# Shaping a minibinder against a PadR regulator domain

The surface this binder covered was mostly helical, with a short stretch of strand and neighboring loops along its edge. Aromatic rings and a proline lay among lysines, arginines and a few acidic side chains. It belonged to a Synergistaceae protein containing a PadR transcription regulator N-terminal domain.

Target sequence: MRSNNMKKCACRGSFLERFIQPSILLLLNEEPMHGFSILKRLYKSDIMDYSSIDPTGLYRTLKKMEEAGLLASRLETENPLQTKRIYEITQEGRICLVFWKSTLLDYMAKIERLANAIPDKIEDGM

Starting minibinder, 73 residues: GPLDEEAVMEGWDEEEKRAFRSMVRDFARALNDGKTSKKELREYEELLIDFLQNIGKTEAEAKEIAQQVKDSQ

Predicted complex (target, then binder):
């Protein structure tokens, strides 16, 4: 009996969780929005494949980013019975977003060097 | 279960329904885990309430739904 729902190899994995924060900052740099709008925009992203983002994880990330001062939120009332939480990027969040650009470009250079060190060939027998 | 998820989700699109089911499942699992702190449980509850308000529930409705999740465990 096997209880394997594990991913078998990191080589097929995705590092989407590591890039979700700059993606959130990028969206909120365009306009403030509530959390479900952020989720829907991430699901439709042309930049990264976020089609399987965990909604609880996203909301937890938003709260952590707010606690870190990268986002702020406010309550917006459409009518007396409906209040929605709107997130917006802070000045610290904009600074963080600019740092992300440099960090990502540096990662690209390092990843390229690692990829170039891997041989193209697979074992003979193919 | 005692929470009528279909009634809560009436009129929602599939993305909204999927997100709600996922968040309810996560909260219910945490409530039953025995390893989740009271502080962390409050965070799960707050996240669910915020989500429900963001898609149009009133604060009172969202709190009632979250209470129903707790009561059904």
């Amino acid at each position: 009996m096997r209880s394997n729902n594990m991913k078998k190899c990191a080589c097929r994995g995705s590092f989407l969780e590591r890039f979700i924060q700059p993606s959130i900052l990028l969206l909120l740099n365009e306009e403030p929005m509530h959390g479900f709008s952020i989720l829907k925009r991430l699901y439709k992203s042309d930049i990264m494949d976020y089609s399987s983002i965990d909604p609880t994880g996203l909301y937890r990330t938003l709260k952590k980013m707010e606690e870190a001062g990268l986002l702020a939120s406010r309550l917006e009332t459409e009518n007396p019975l409906q209040t929605k939480r709107i997130y917006e990027i802070t000045q610290e969040g904009r600074i963080c977003l600019v740092f992300w650009k440099s960090t990502l470009l540096d990662y690209m250079a390092k990843i390229e060097r690692l990829a170039n060190a891997i041989p193209d060939k697979i074992e003979d027998g193919m | 279960g005692p929470l009528d998820e279909e009634a809560v989700m009436e009129g929602w699109d599939e993305e909204e329904k999927r997100a709600f089911r996922s968040m309810v499942r996560d909260f219910a699992r945490a409530l039953n885990d025995g390893k989740t702190s009271k502080k962390e449980l409050r965070e799960y509850e707050e996240l669910l309430i915020d989500f429900l308000q963001n898609i149009g529930k009133t604060e009172a409705e969202a709190k009632e739904i979250a209470q129903q999740v707790k009561d059904s465990q």

The binder's second helix lay against target P55 and T56, while its third ran past target Y59 and R60 toward R85. Both touched target F36. All structures and binding outcomes here were computed, not measured. Each trial made a change to the baseline, the best design up to that point.

## Trial 1: D13Y

Binder D13, in a loop, formed a salt bridge with target K40. The predicted binding outlook for D13Y was negative, so aspartate stayed. The variant could not be placed reliably on the target, but losing the charge pair was a plausible cost.

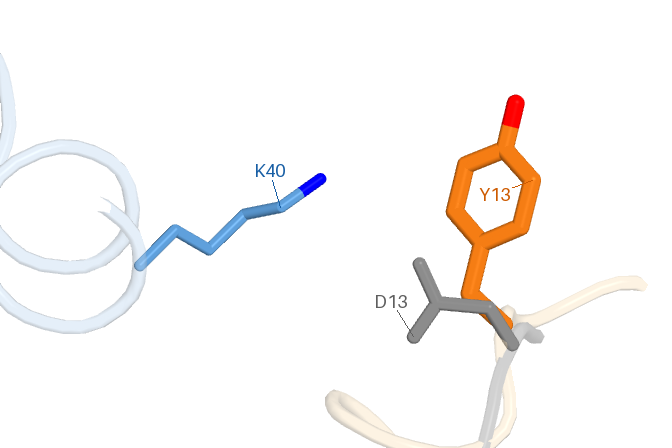
D13Y near target K40, with the old side chain in gray, the new one in orange and the target residue in blue. Each close-up shows one of several predicted models, with close polar atoms joined by dashes; the description keeps to bonds found in a majority of the models.

## Trial 2: N54R

In the binder's third helix, N54 hydrogen-bonded to target Y59 and the backbone of R85. N54R yielded a looser predicted binder and was dropped. No trustworthy arrangement of the complex emerged. Arginine may have been too long for the site, or unwelcome near the target's positive K84 and R85.

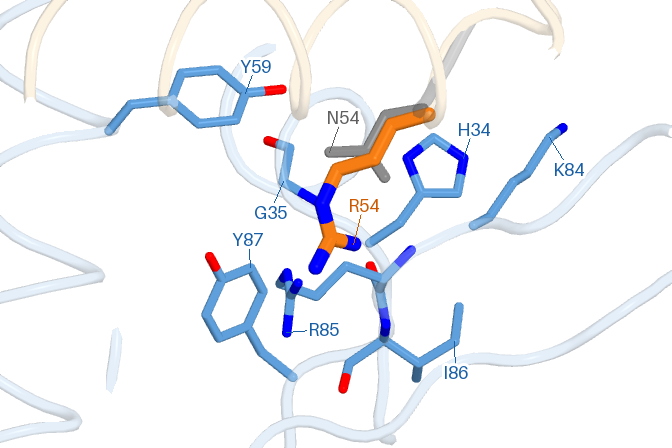
N54R laid onto the earlier design's pose, near target H34, Y59, K84 and R85.

## Trial 3: R18N

Binder R18, in the second helix, had no consistent partner on the target. The model estimated that R18N left binding about the same, and the baseline kept arginine. Asparagine found no lasting contact either, which probably explained the indifference.

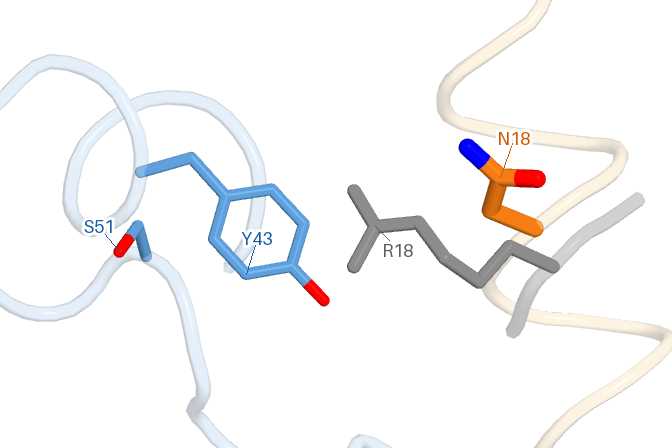
R18N with target Y43 and S51.

## Trial 4: N54I

This change put a branched hydrocarbon in place of binder N54, the amide bonded to target Y59 and the R85 backbone. The model said N54I greatly strengthened the interface, and it became the baseline.

Isoleucine packed against target H34, F36 and K84. Nearby, binder D50 picked up a hydrogen bond to the target's R85 backbone and binder Q53 added contacts with target Q82 and T83, although binder F51 lost its packing on Y59 of the target. A compact side chain fitted against the two rings, together with these adjustments, apparently outweighed the lost bonds.

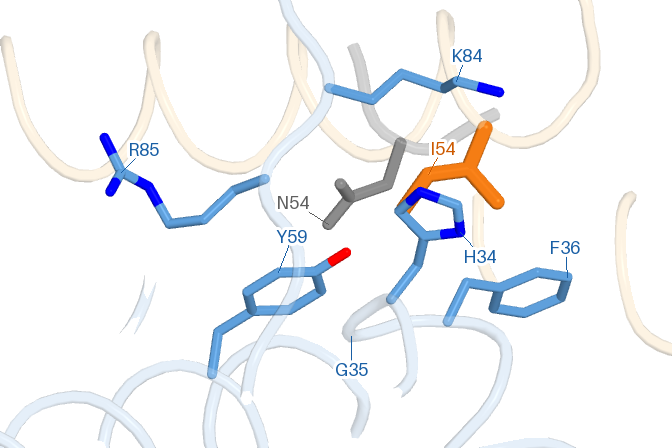
N54I among target H34, F36, Y59, K84 and R85.

## Trial 5: D50R

D50R reversed the charge of the binder's third-helix aspartate that now bonded to the target's R85 backbone. Compared with the baseline, it produced much looser predicted binding and was rejected. The model could not settle on a bound arrangement. Likely causes were the loss of a hydrogen-bond acceptor and repulsion from target K84 and R85.

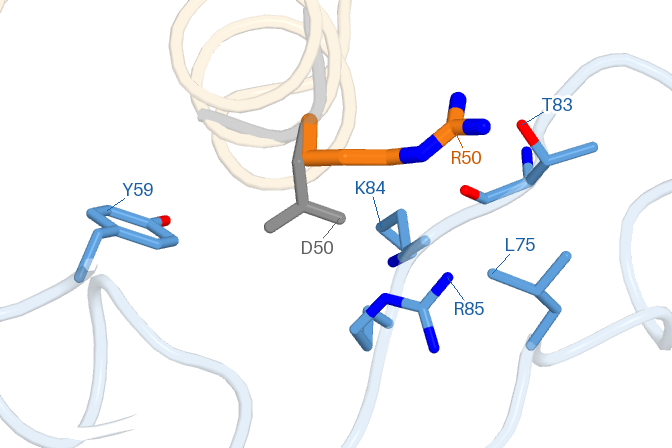
D50R laid onto the earlier design's pose, beside target Y59, K84 and R85.

## Trial 6: T58I

Binder T58, in the loop after the third helix, rested against target L81. With T58I, the complex was expected to be far less stable, so threonine stayed. There was no dependable structure to explain why. Isoleucine would seem a natural partner for leucine, but the loop may have needed threonine's hydroxyl to hold its shape.

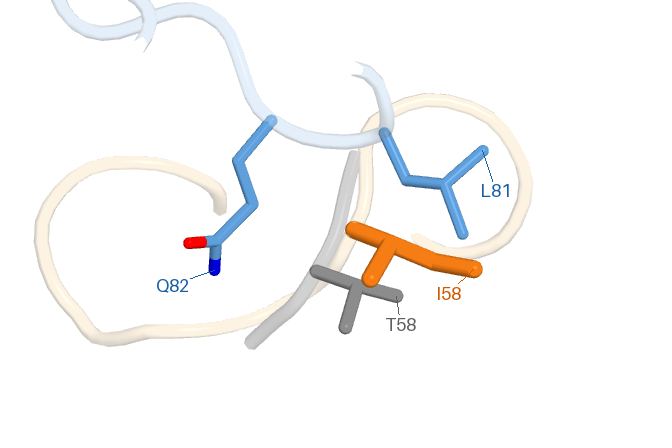
T58I beside target L81 and Q82.

## Trial 7: D26H

Binder D26, in the second helix, hydrogen-bonded to target T56 and sat close to another negative charge, target D54. The computed outlook for D26H was positive, and the change was carried forward.

Histidine kept the hydrogen bond and also packed on target T56. Binder R18 gained contacts with target Y43 and the I53 backbone, while binder M23 left target P55 and binder E43 lost a salt bridge to target K63. Relief of the repulsion between two aspartates was the simplest reading.

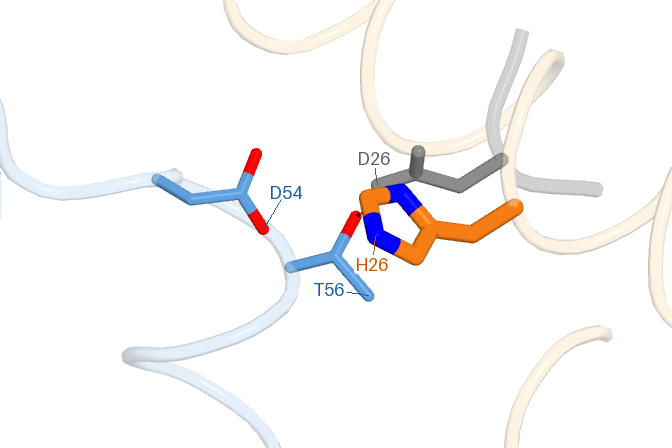
D26H with target D54 and T56.

## Trial 8: M23R

Binder M23, also in the second helix, lay against target Y59 while its backbone bonded to target T56. M23R gave a far weaker binder in the prediction and was discarded. Its position on the target was uncertain. A charged group was probably hard to accommodate where methionine had covered an aromatic ring.

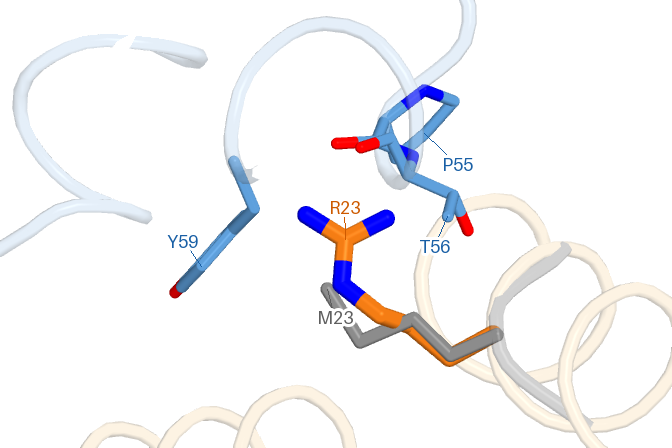
M23R laid onto the earlier design's pose, with target P55, T56 and Y59.

## Trial 9: L47F

Binder L47 reached from the third helix to touch target Y59. By the model's estimate, L47F boosted binding, and it joined the baseline.

Phenylalanine spanned target Y59, R60 and K63. Binder M23 regained target P55 and binder D50 now packed on and hydrogen-bonded to target Y59, though binder R18 let go of target Y43. The broader ring likely covered more of the tyrosine and the hydrocarbon stems of arginine and lysine, which offer a greasy surface despite their charged tips.

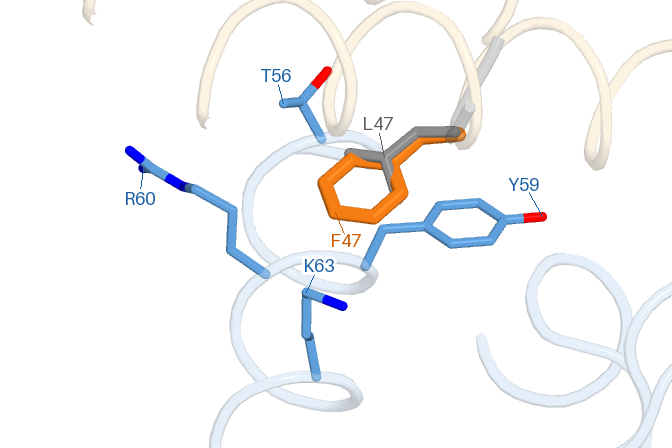
L47F with target T56, Y59, R60 and K63.

## Trial 10: A19W

The methyl group of binder A19, in the second helix, met target F36 and P55. According to the model, A19W weakened the interface, and alanine remained. Tryptophan kept both partners and added target L39, K40 and Y43. Touching more residues did not help, perhaps because the bulk disturbed how the helix sat.

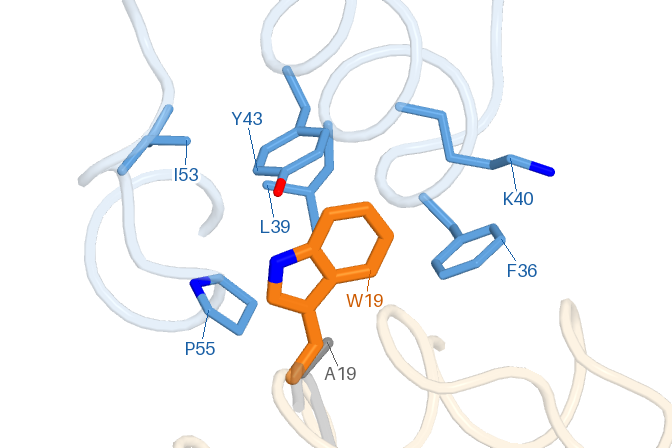
A19W among target F36, L39, K40, Y43 and P55.

## Trial 11: F47D

F47D put an acid where the binder's phenylalanine lay across target Y59, R60 and K63. Predicted binding was much looser than the baseline's, so the ring stayed. The variant had no convincing placement. Given that phenylalanine had also beaten leucine, this site seemed to value broad nonpolar coverage over a charge complementary to its neighbors.

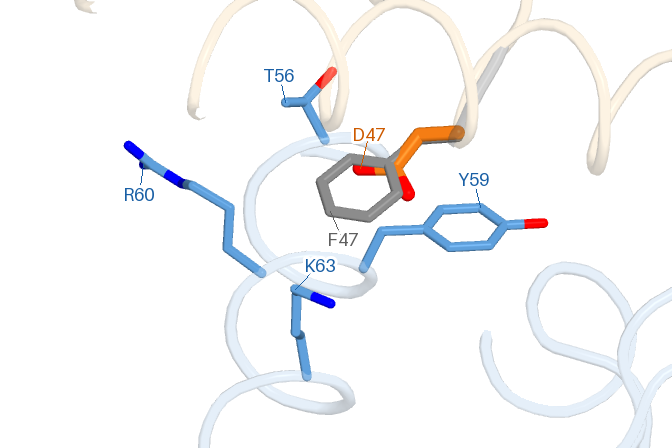
F47D laid onto the earlier design's pose, facing target Y59, R60 and K63.

## Trial 12: G56Y

Binder G56, in the loop beyond the third helix, only grazed target Q82. With G56Y, the modelled complex became less stable, and the change was dropped. Tyrosine made the same glancing contact, so the interface offered no explanation. The loop may have relied on backbone angles that suit glycine.

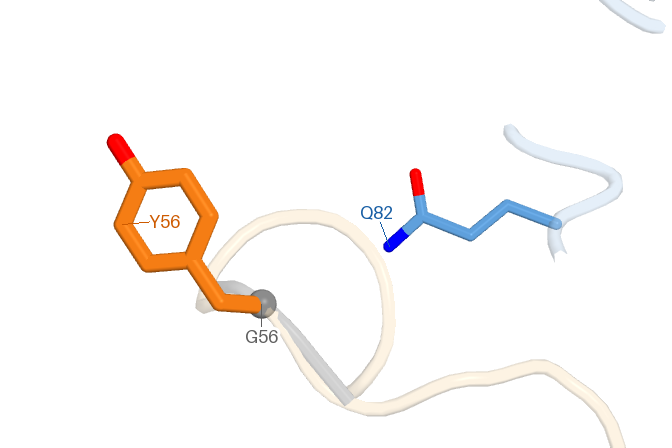
G56Y near target Q82.

## Trial 13: I54Y

Binder I54 nestled against target H34, F36 and K84. The predicted outlook for I54Y was negative, and isoleucine was retained.

Tyrosine still touched target H34 and F36 and hydrogen-bonded to S37, but neither it nor binder Q53 packed on target K84. New contacts elsewhere, including a salt bridge from binder E40 to target R60, did not compensate. The larger ring may have eased the helix away from the target's strand.

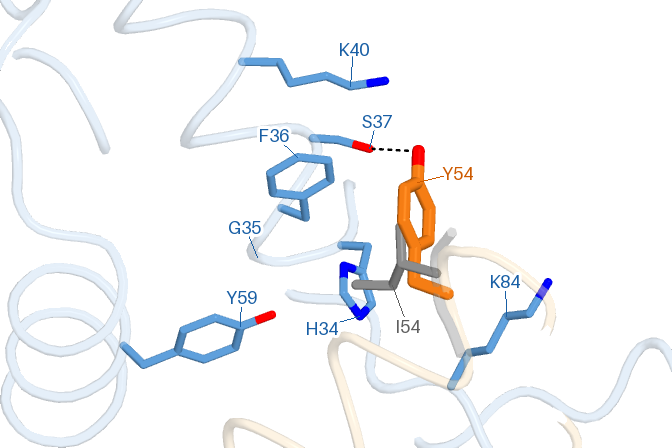
I54Y among target H34, F36, S37 and K84.

## Trial 14: E16W

Binder E16, early in the second helix, leaned on target F36. E16W yielded a much looser predicted binder and was not kept. Tryptophan lay against target Y43 instead. Giving up the target's F36 probably contributed, although that exchange alone hardly explained so large a drop.

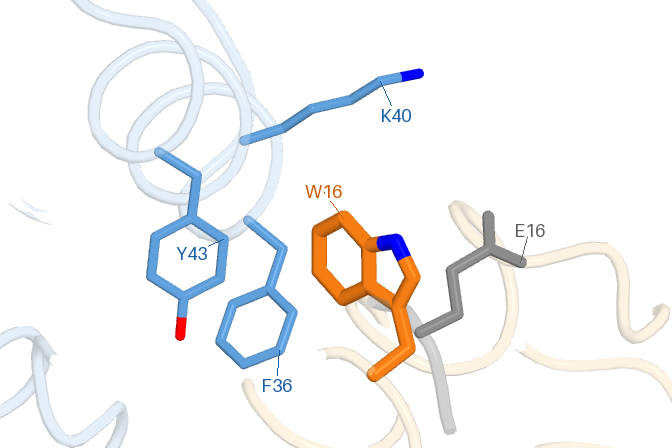
E16W with target F36, K40 and Y43.

## Trial 15: D50E

Binder D50 packed on target Y59 and hydrogen-bonded to both that tyrosine and the target's R85 backbone. D50E lengthened the side chain by one carbon. The model estimated that this diminished binding, so aspartate stayed.

Glutamate still touched target Y59, formed a salt bridge with R85 and bonded to Y87, but both original hydrogen bonds were gone. Negative charge alone was apparently not enough, and the shorter reach seemed to position it better.

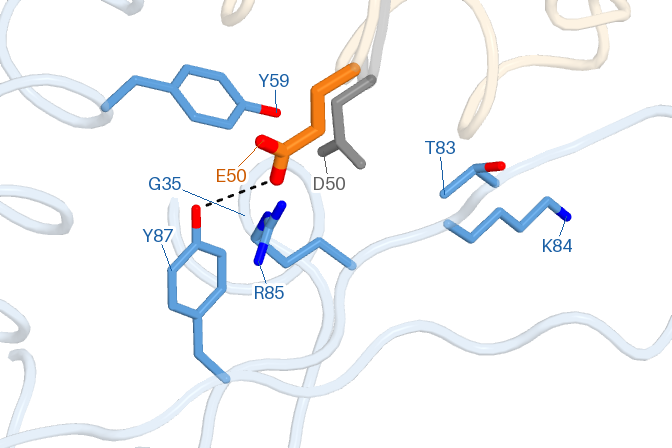
D50E with target Y59, R85 and Y87.

## Trial 16: I54W

I54W placed tryptophan where the binder's isoleucine met target H34, F36 and K84. The model said it weakened the interface, and the baseline stood. Like tyrosine, tryptophan kept target H34 and F36, while both it and binder Q53 lost target K84. The repeated pattern suggested a size limit.

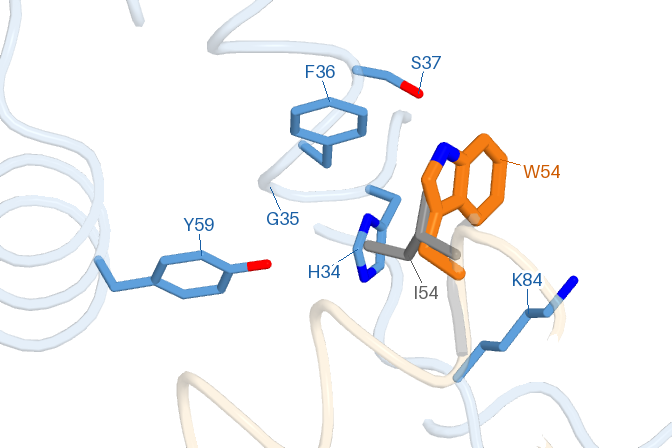
I54W among target H34, F36, Y59 and K84.

## Trial 17: S22M

Binder S22, in the second helix, hydrogen-bonded to target D54 and touched target P55. S22M produced predicted binding about equal to the baseline's, and serine was kept. Methionine packed against both of those residues, apparently an even trade for the hydrogen bond.

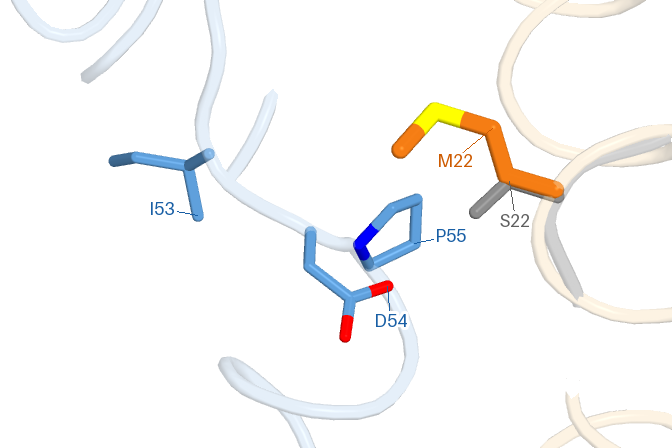
S22M beside target I53, D54 and P55.

## Trial 18: I54D

I54D brought a small acid to the binder position that packed on target H34, F36 and K84. The resulting complex was expected to be about as stable as before, so isoleucine remained.

Aspartate still touched target H34 and F36. It also hydrogen-bonded to the target's G35 and F36 backbone and to Y59, while its own backbone bonded to target K84. Binder D50 gained a salt bridge with target R85 but lost its bond to target Y59. A polar network could apparently substitute for nonpolar packing. The similarly sized asparagine, seen only in an earlier background, had not engaged target H34 or F36.

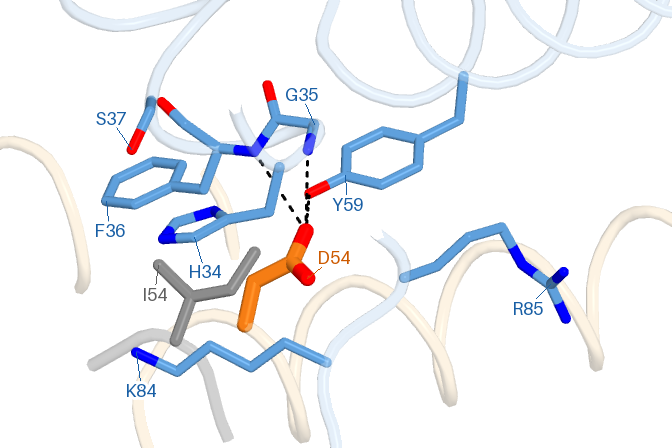
I54D among target H34, G35, F36, Y59 and K84.

## The resulting design: D26H/L47F/N54I

The best design carried D26H/L47F/N54I. It was predicted to bind far better than the start, and its interface was modelled with confidence.

Final sequence: GPLDEEAVMEGWDEEEKRAFRSMVRHFARALNDGKTSKKELREYEEFLIDFLQIIGKTEAEAKEIAQQVKDSQ

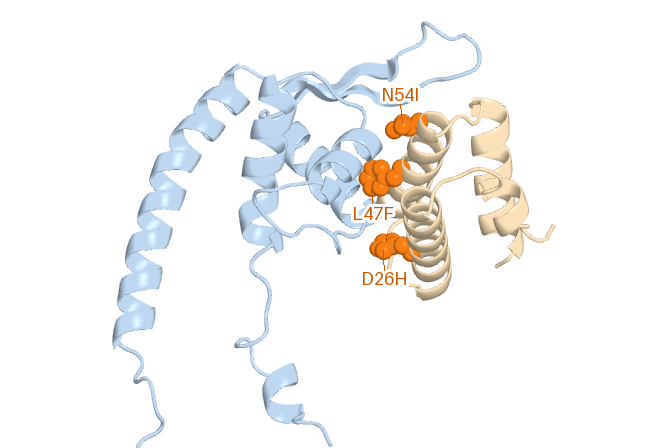
The whole final complex, with the target in pale blue, the binder in pale orange and the D26H/L47F/N54I side chains as orange spheres.

## What this target wants from a binder

The predictions favored close packing around target F36, P55 and Y59, supplied by binder E16, A19, M23, F47, F51, I54 and I55. Binder position 54 did best with a compact side chain against target H34 and F36, either isoleucine or a hydrogen-bonding aspartate. Position 47 favored an aromatic ring across target Y59, R60 and K63, and position 19 preferred alanine to tryptophan.

Among the binder's polar positions, the predictions favored aspartate at 50, reaching target Y59 and the R85 backbone, and histidine over aspartate at 26, near target D54. Binder positions 18 and 22 each tolerated the one alternative tried.

The predictions argued against arginine at binder positions 23, 50 and 54, large rings at 16, 19 and 54, an acid at 47 and a longer acid at 50. They also favored keeping the binder's loop residues D13, G56 and T58 over the bulkier, greasier replacements tried.